A nanobody against a Zunongwangia DUF1697 protein

The starting design is a nanobody (VHH) that sets its three binding loops, the CDRs, against a DUF1697 domain-containing protein from Zunongwangia. Nothing here has been assayed: all structures and effects on binding are model predictions.

Target: MKTYIAILKGINVGGHKKIMMADLRKMLCEISYIGEVNTYIQSGNIVFKASEENTDVLENLIQQKIADHYGFEVSTIVLSKENLSSIIDSNPYAEEEIKRLHCCFFKTDPILENRQKLETFDASPDAFTVGNSCMYICCATERYSKSNINNSVAEKILKIECTTRNWKTCTKLLEMLENL

Starting design: EVQLQASGGGFVQPGGSLRLSCAASGYTFSNGIMGWFRQAPGKEREFVSAIVTPGSGKTYYADSVKGRFTISRDNSKNTVYLQMNSLRAEDTATYYCAPAGLWDGNWKPSYFSYWGQGTQVTVSS

Backbone model:
Amino acid sequence: MKTYIAILKGINVGGHKKIMMADLRKMLCEISYIGEVNTYIQSGNIVFKASEENTDVLENLIQQKIADHYGFEVSTIVLSKENLSSIIDSNPYAEEEIKRLHCCFFKTDPILENRQKLETFDASPDAFTVGNSCMYICCATERYSKSNINNSVAEKILKIECTTRNWKTCTKLLEMLENL
Amino acid sequence: EVQLQASGGGFVQPGGSLRLSCAASGYTFSNGIMGWFRQAPGKEREFVSAIVTPGSGKTYYADSVKGRFTISRDNSKNTVYLQMNSLRAEDTATYYCAPAGLWDGNWKPSYFSYWGQGTQVTVSS
């Protein structure tokens, strides 16, 4: 079995899409091909083993299971350990102050024209770089809520779904995968 | 319209120095990584140097230029510089600037459709 993360978009925010982490872990273990489910904090960061290697299939299985159980849709991104490791190793801001760092993961590949529009977006004083399947953010301050570049800006320009995590979470998830 | 213009090239003898500059116009860049790339005749374009702004201003260099070239940036002028010292014949190339990113441990230019003409550096005795 290979190891994966799943990141859930927008759960447990402002009283919306409430999911108890213990229920989530139990529910996901009921999916064939999925085992050894662990979670990190309340925002829907899942580390698991699976015998299914197609991440699109894993995304659909998790999304469907949540929809069946809770009655609402949760956009889900699944990455292999190798994919996450590559994303982390490719962050050009990795030596900057960690509280300023975020990663915006793309659920699907944007078309070239939309990627080019994002690459020329003026986010000053905040900085970002568009990577292969994600966007790395280095905020001018430690206050992500004040950043001119964020998940919503990326989704609007790219016309795809995105899910953003702070860098501490990204590195913790890889650490959890390495210890699984 | 976003434009990147490299300048400051020329002819120089081995051991000499040049300073390149790259000005951006059309908007203020918020991509905090600018890079220098070069292409010699008959060769593929290769990475030379990158500078990360904001923050610490971390710099990166290709092994072939480490200790001889220095990248810097003046954010108030939206300009990046490359100070090239101890020049060698193998540094002969057209030099380009572009926003840069890191892919699988390799520095590559971001998707800009406009590299500009670049600036020629020729090192010969």

Numbering runs sequentially along each chain, not by an antibody scheme. The site centers on the target strand from A127 to G131. In the binder's CDR1, N31 hydrogen-bonds to target T129, and I33 rests against target P92, Y93 and T129. CDR2 reaches an acidic loop, where binder K58 forms a salt bridge with target E95. CDR3 spans the target from S86 and S90 across to E119 and T120.

Step 1 swaps S to L at position 30 in CDR1 and V to I at position 52 in CDR2. S30 hydrogen-bonds to the backbone of target F121 and touches D122, while V52 lies against target Y93. The pair comes out ahead in the prediction and enters the working design. L30 has no steady partner, and I52 keeps the Y93 contact. The larger isoleucine may fit the aromatic ring better, but neither swap can be credited alone.

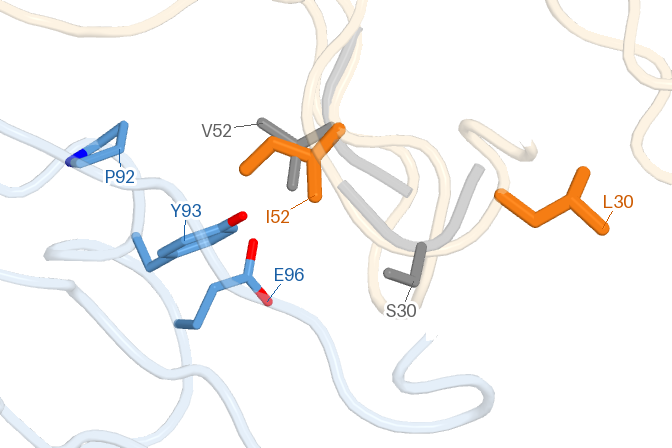
S to L at 30 and V to I at 52 near target P92, Y93 and E96, with the old binder laid onto the new pose (old side chains gray, new orange, target blue). In every panel, a dashed line is a polar contact in that particular model; a bond that most other predictions lack is treated as absent in the text.

Step 2 swaps S to K at position 56 in CDR2, where serine hydrogen-bonds to target E96. This is computed to be unfavorable, and serine stays. The lysine only grazes E96, although binder I33 and P54 gain contacts with target T129 and Y93, respectively. In this pose, a nearby opposite charge apparently does not make up for the lost hydrogen bond.

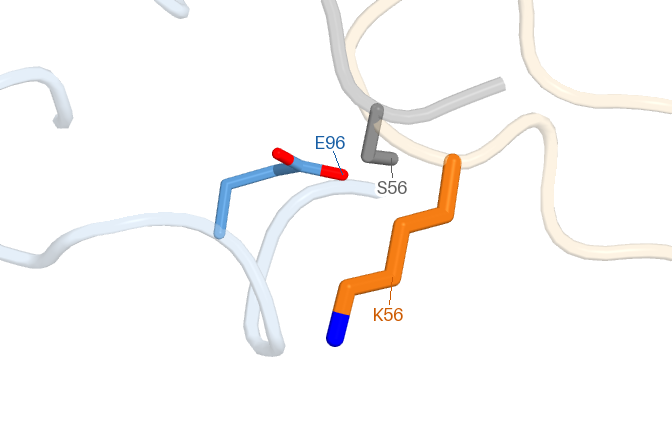
S to K at 56, beside target E96.

Step 3 swaps T to Y at position 28 in CDR1 and F to N at position 112 in CDR3. T28 brushes target D122 and S124, and F112 leans on the target helix at Q116 and E119. The pair comes out far behind in the prediction and is dropped. The binder can no longer be placed reliably. Added bulk at 28, the loss of a ring against the helix, or both could be responsible.

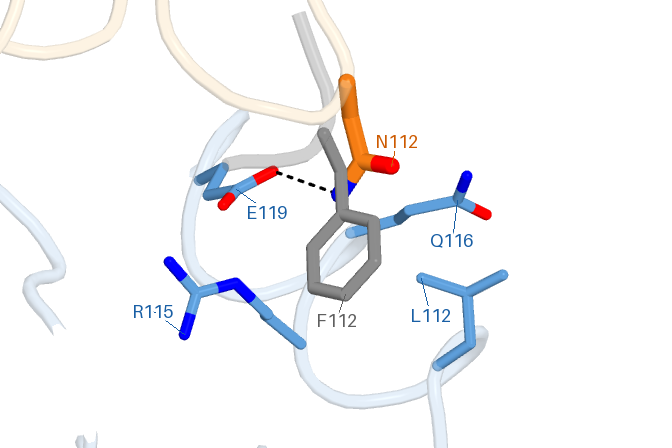
F to N at 112, with target L112, R115, Q116 and E119.

Step 4 swaps G to Q at position 105 in CDR3, just within reach of target D89. The swap is expected to hurt greatly, so glycine stays. No dependable pose emerges. So faint a contact explains little, but glycine allows backbone angles that other residues resist, and the loop may need them.

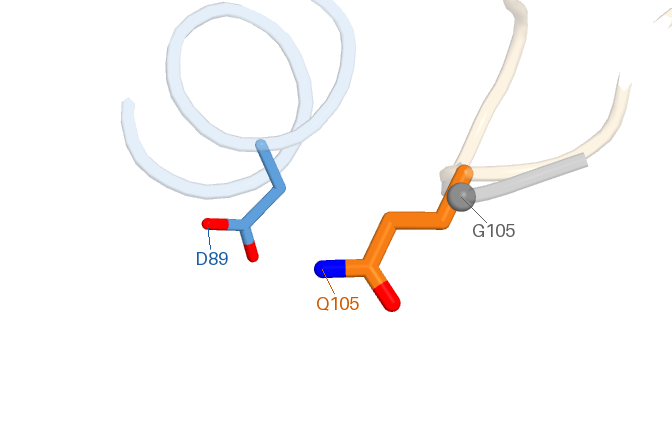
G to Q at 105, near target D89.

Step 5 swaps L to V at position 102 in CDR3, where leucine sits against target S90 and P92. It is computed to be strongly unfavorable and is set aside, with the binder's placement uncertain. Valine is also hydrophobic, but it is shorter and branches next to the backbone, so it may lack the reach this position needs.

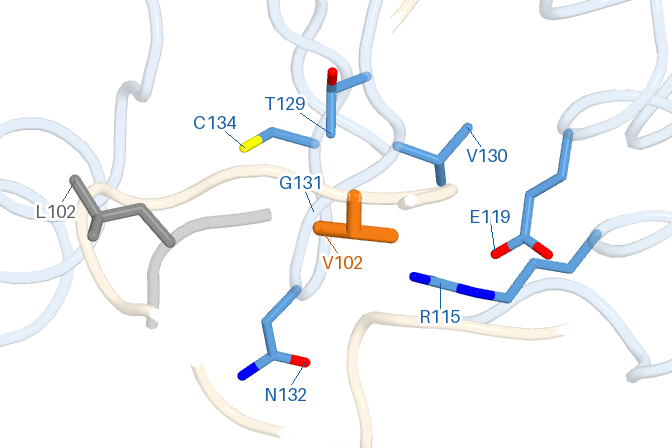
L to V at 102, laid onto the earlier pose among target R115, E119, T129 to N132 and C134.

Step 6 swaps D to W at position 104 in CDR3. The aspartate hydrogen-bonds to target S86 and, through its backbone, to S90. The variant falls far behind in the prediction and is discarded. It has no well-defined pose, plausibly because a bulky ring fits poorly where a small polar group met a serine.

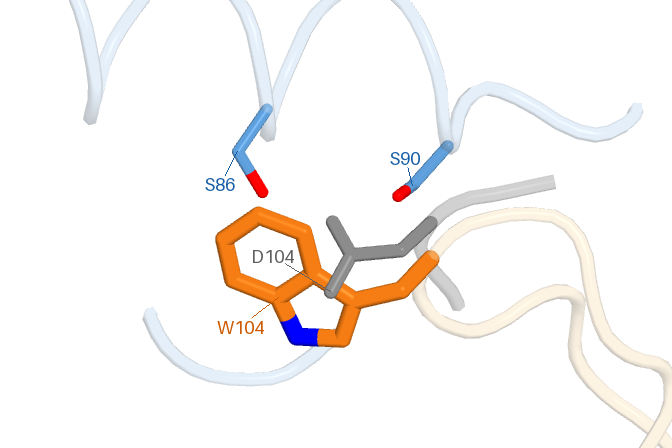
D to W at 104, with target S86 and S90.

Step 7 swaps N to D at position 31 in CDR1. In the working design, N31 hydrogen-bonds to target S124 and pairs backbone to backbone with F128. The change is expected to hurt badly, and asparagine remains. The variant's pose is unresolved. Aspartate has nearly the same shape, which suggests that the trouble is its charge or the loss of the amide's hydrogen-bond donor, near a target loop already carrying D122 and D126.

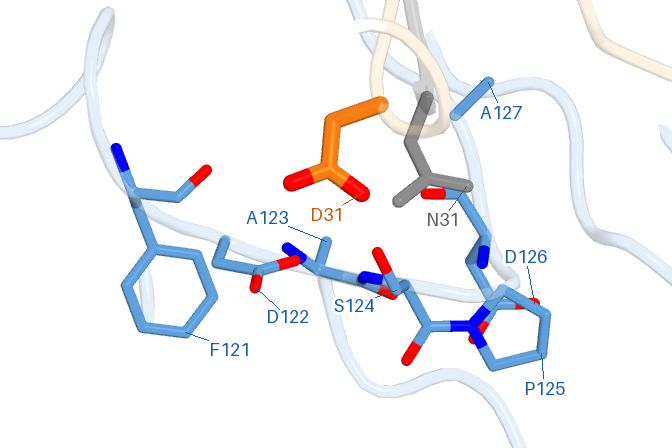
N to D at 31, laid onto the earlier pose beside target F121 to A127.

Step 8 swaps L to Y at position 102, replacing the leucine that touches target S90 and P92. This is computed to be favorable, and Y102 joins the working design. The pose shifts, and the tyrosine lies against target R115, V130, G131 and N132. Binder W103 takes over S90 and P92, and binder S56 adds a backbone hydrogen bond to target E96. In exchange, binder I33, D104 and W107 lose target Y93, S86 and P92, respectively. A long, flat ring with a polar tip probably suits this partly polar surface, though the benefit may come from the whole rearrangement.

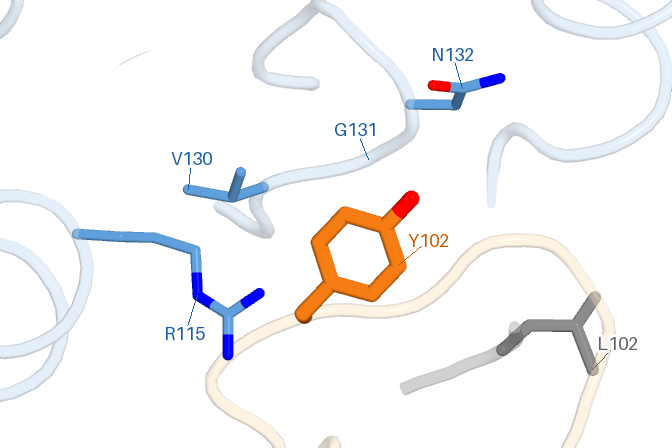
L to Y at 102, with target R115, V130, G131 and N132 and the old binder laid onto the new pose.

Step 9 swaps G to N at position 101 in CDR3, where glycine lightly meets target E119 and V130. The prediction puts it far behind, and it is not kept. Asparagine makes only glancing contacts with target R115, E119, T129 and V130, while binder Y102 loses R115. A side chain here may disturb its neighbor while offering little in return.

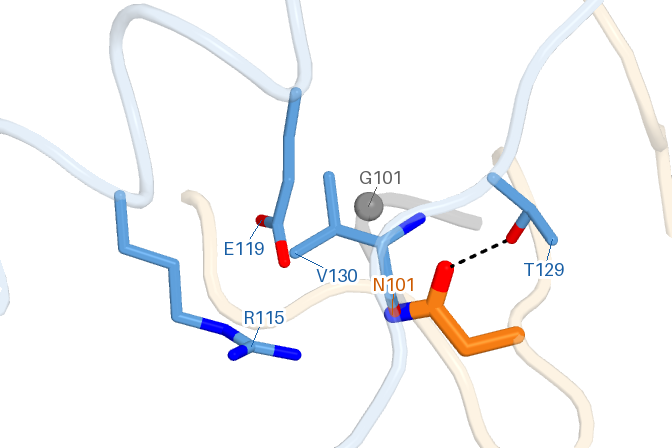
G to N at 101, with target R115, E119, T129 and V130 and the old binder laid onto the new pose.

Step 10 swaps Y to N at position 102 and D to V at position 104. Y102 covers target R115 and V130 to N132, and the D104 backbone bonds to target S90. Together the swaps are computed to be highly unfavorable, and both are dropped. No clear placement is found. Losing the ring's broad surface is a plausible cause, but the valine could also contribute.

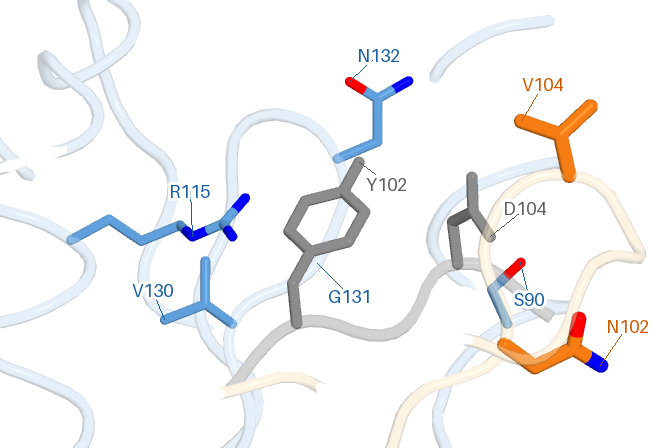
Y to N at 102 and D to V at 104, laid onto the earlier pose near target S90, R115 and V130 to N132.

Step 11 swaps G to R at position 101 and Y to L at position 114, both in CDR3. G101 skims target E119 and V130, and Y114 rests on target T120. The pair is expected to hurt, so the working design stands. Arginine contacts target E119 and F128 and forms a backbone hydrogen bond with V130, but leucine finds no lasting partner. The new contacts may not repay the loss of glycine's flexibility or of the T120 contact.

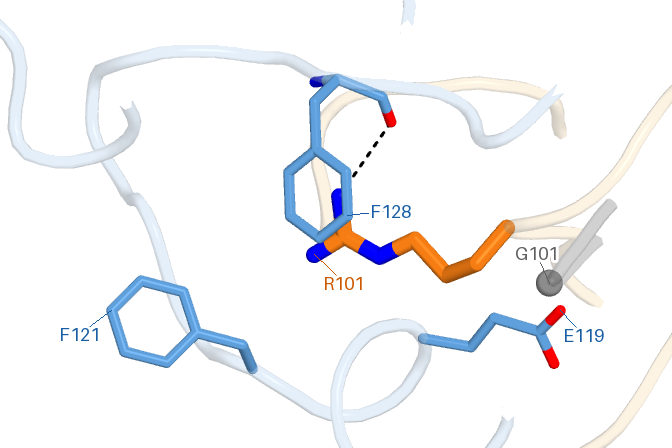
G to R at 101, with target E119, F121 and F128.

Step 12 swaps P to F at position 54 in CDR2, where proline touches target Y93 and A127. The prediction comes out about level, and proline is retained. Phenylalanine keeps A127 and trades Y93 for target C138 and A140, seemingly exchanging one nonpolar patch for another of similar worth.

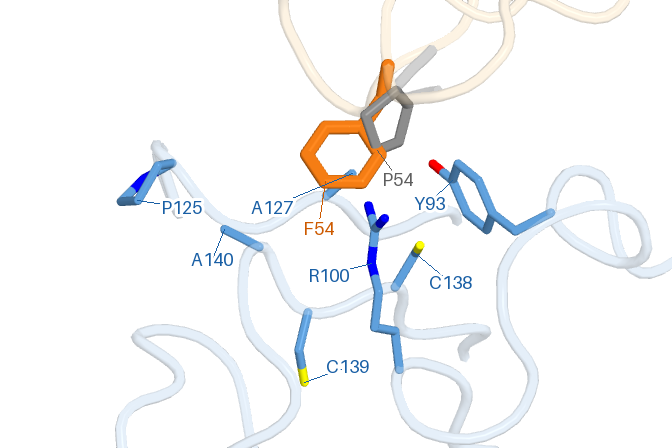
P to F at 54, among target residues including Y93, A127, C138 and A140.

Step 13 swaps I to Y at position 33 in CDR1, which sits against target P92. It is computed to be very unfavorable and is left out. Tyrosine scarcely meets P92, and the pose moves, breaking the salt bridge from binder K58 to target E95 and the backbone bond from binder D104 to target S90. The ring is probably too large for this spot and displaces the other loops.

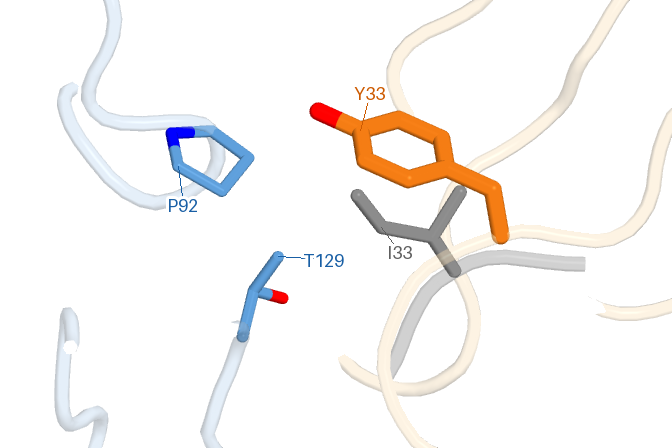
I to Y at 33, with target P92 and T129.

Step 14 swaps W to P at position 103 in CDR3. The tryptophan covers target S90 and P92, and its backbone hydrogen-bonds to that of V130. The swap is expected to hurt severely, and tryptophan stays. Proline only brushes S90. In a shifted pose, binder Y102 leaves target R115, V130 and G131 for P92, while binder I33 and W107 regain target Y93 and P92, respectively. Proline lacks both the large ring and a backbone NH, and either loss could unseat the loop.

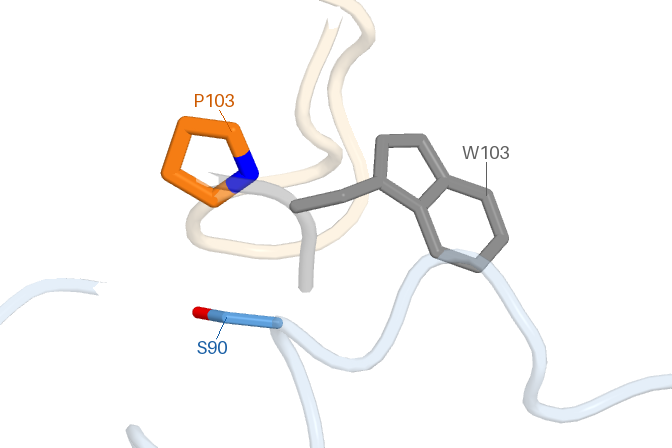
W to P at 103, beside target S90, with the old binder laid onto the new pose.

Step 15 swaps T to S at position 28 and S to A at position 110. T28 now hydrogen-bonds to target S124, while S110 in CDR3 has no consistent contact. The pair is computed to be roughly neutral and is not adopted. S28 only grazes S124, and A110 remains unengaged, suggesting that this hydrogen bond contributes little.

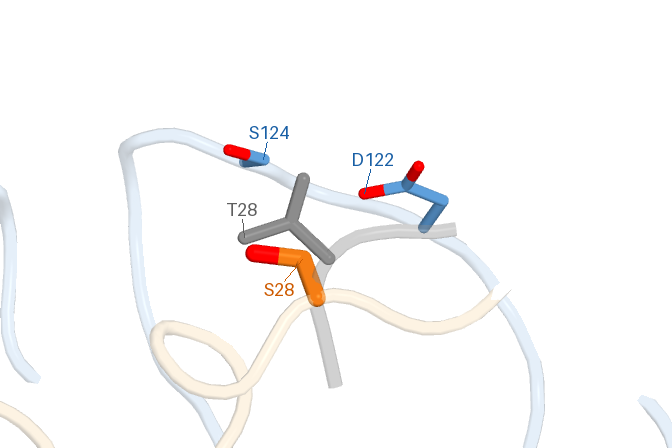
T to S at 28, near target D122 and S124.

Step 16 swaps S to K at position 56 in the current working design, where serine hydrogen-bonds to target E96 through both side chain and backbone. It comes out ahead in the prediction, and K56 is carried forward. Lysine keeps the backbone bond and lies against E96, with a complementary charge but no modelled salt bridge. The same swap fell behind in step 2. The likely difference is the pose that arrived with Y102, which anchors this backbone to E96.

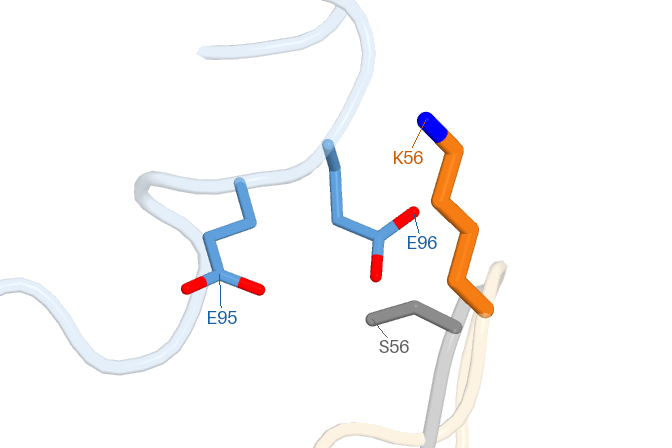
S to K at 56, with target E95 and E96.

Step 17 swaps G to N at position 101 and Y to R at position 114. G101 now pairs with the backbone of target V130, and Y114 touches target T120. The combination is computed to be unfavorable and is not kept. N101 preserves the V130 bond and also contacts target E119, bonding to its backbone, but R114 holds nothing steadily. Binder N31 gains target A127, while binder I33, Y102 and D104 lose target P92, N132 and S90, respectively. The scattered losses seem to outweigh the gains, though the two swaps cannot be separated.

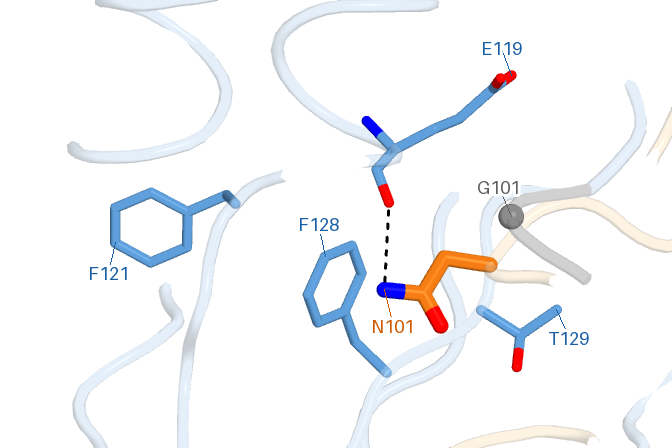
G to N at 101, with target E119, F121, F128 and T129.

The best design overall is the one from step 16, carrying L30, I52, K56 and Y102. It comes out far ahead of the start in the prediction, and its interface is modelled with confidence.

Final design: EVQLQASGGGFVQPGGSLRLSCAASGYTFLNGIMGWFRQAPGKEREFVSAIITPGKGKTYYADSVKGRFTISRDNSKNTVYLQMNSLRAEDTATYYCAPAGYWDGNWKPSYFSYWGQGTQVTVSS

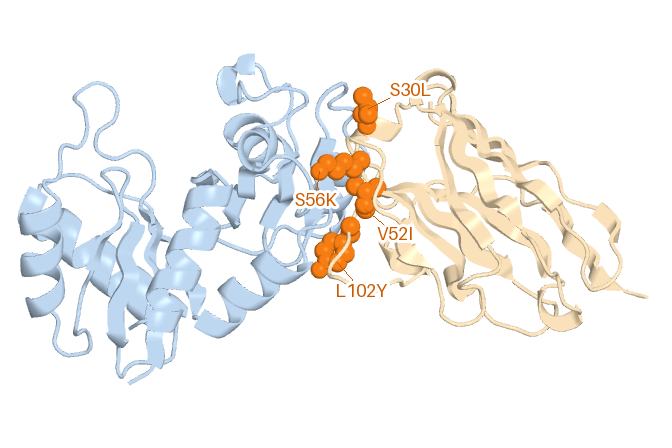
The final complex, with the target pale blue, the binder pale orange and side chains that differ from the start as orange spheres.

Against this target, the predictions favor a binder centered on CDR3 positions 101 to 104. The backbones of G101 and W103 pair with target V130, tyrosine at 102 covers target R115 and V130 to N132, and tryptophan at 103 covers target S90 and P92. Small, polar aspartate suits 104, and glycine is preferred at 101 and 105.

Around that core, they favor a neutral amide at 31 beside target F128, aliphatic side chains at 33 and 52 against the target's P92 and Y93 patch, and lysines at 56 and 58 facing target E96 and E95, with K56 helping only in the design that has Y102. Aromatic residues at 112 and 114 seem worth keeping, though they were changed only in paired swaps, and position 54 accepts proline or phenylalanine. The predictions argue against shortening 102, placing proline at 103 or a negative charge at 31, putting large rings at 33 or 104, and adding side chains at 101 or 105.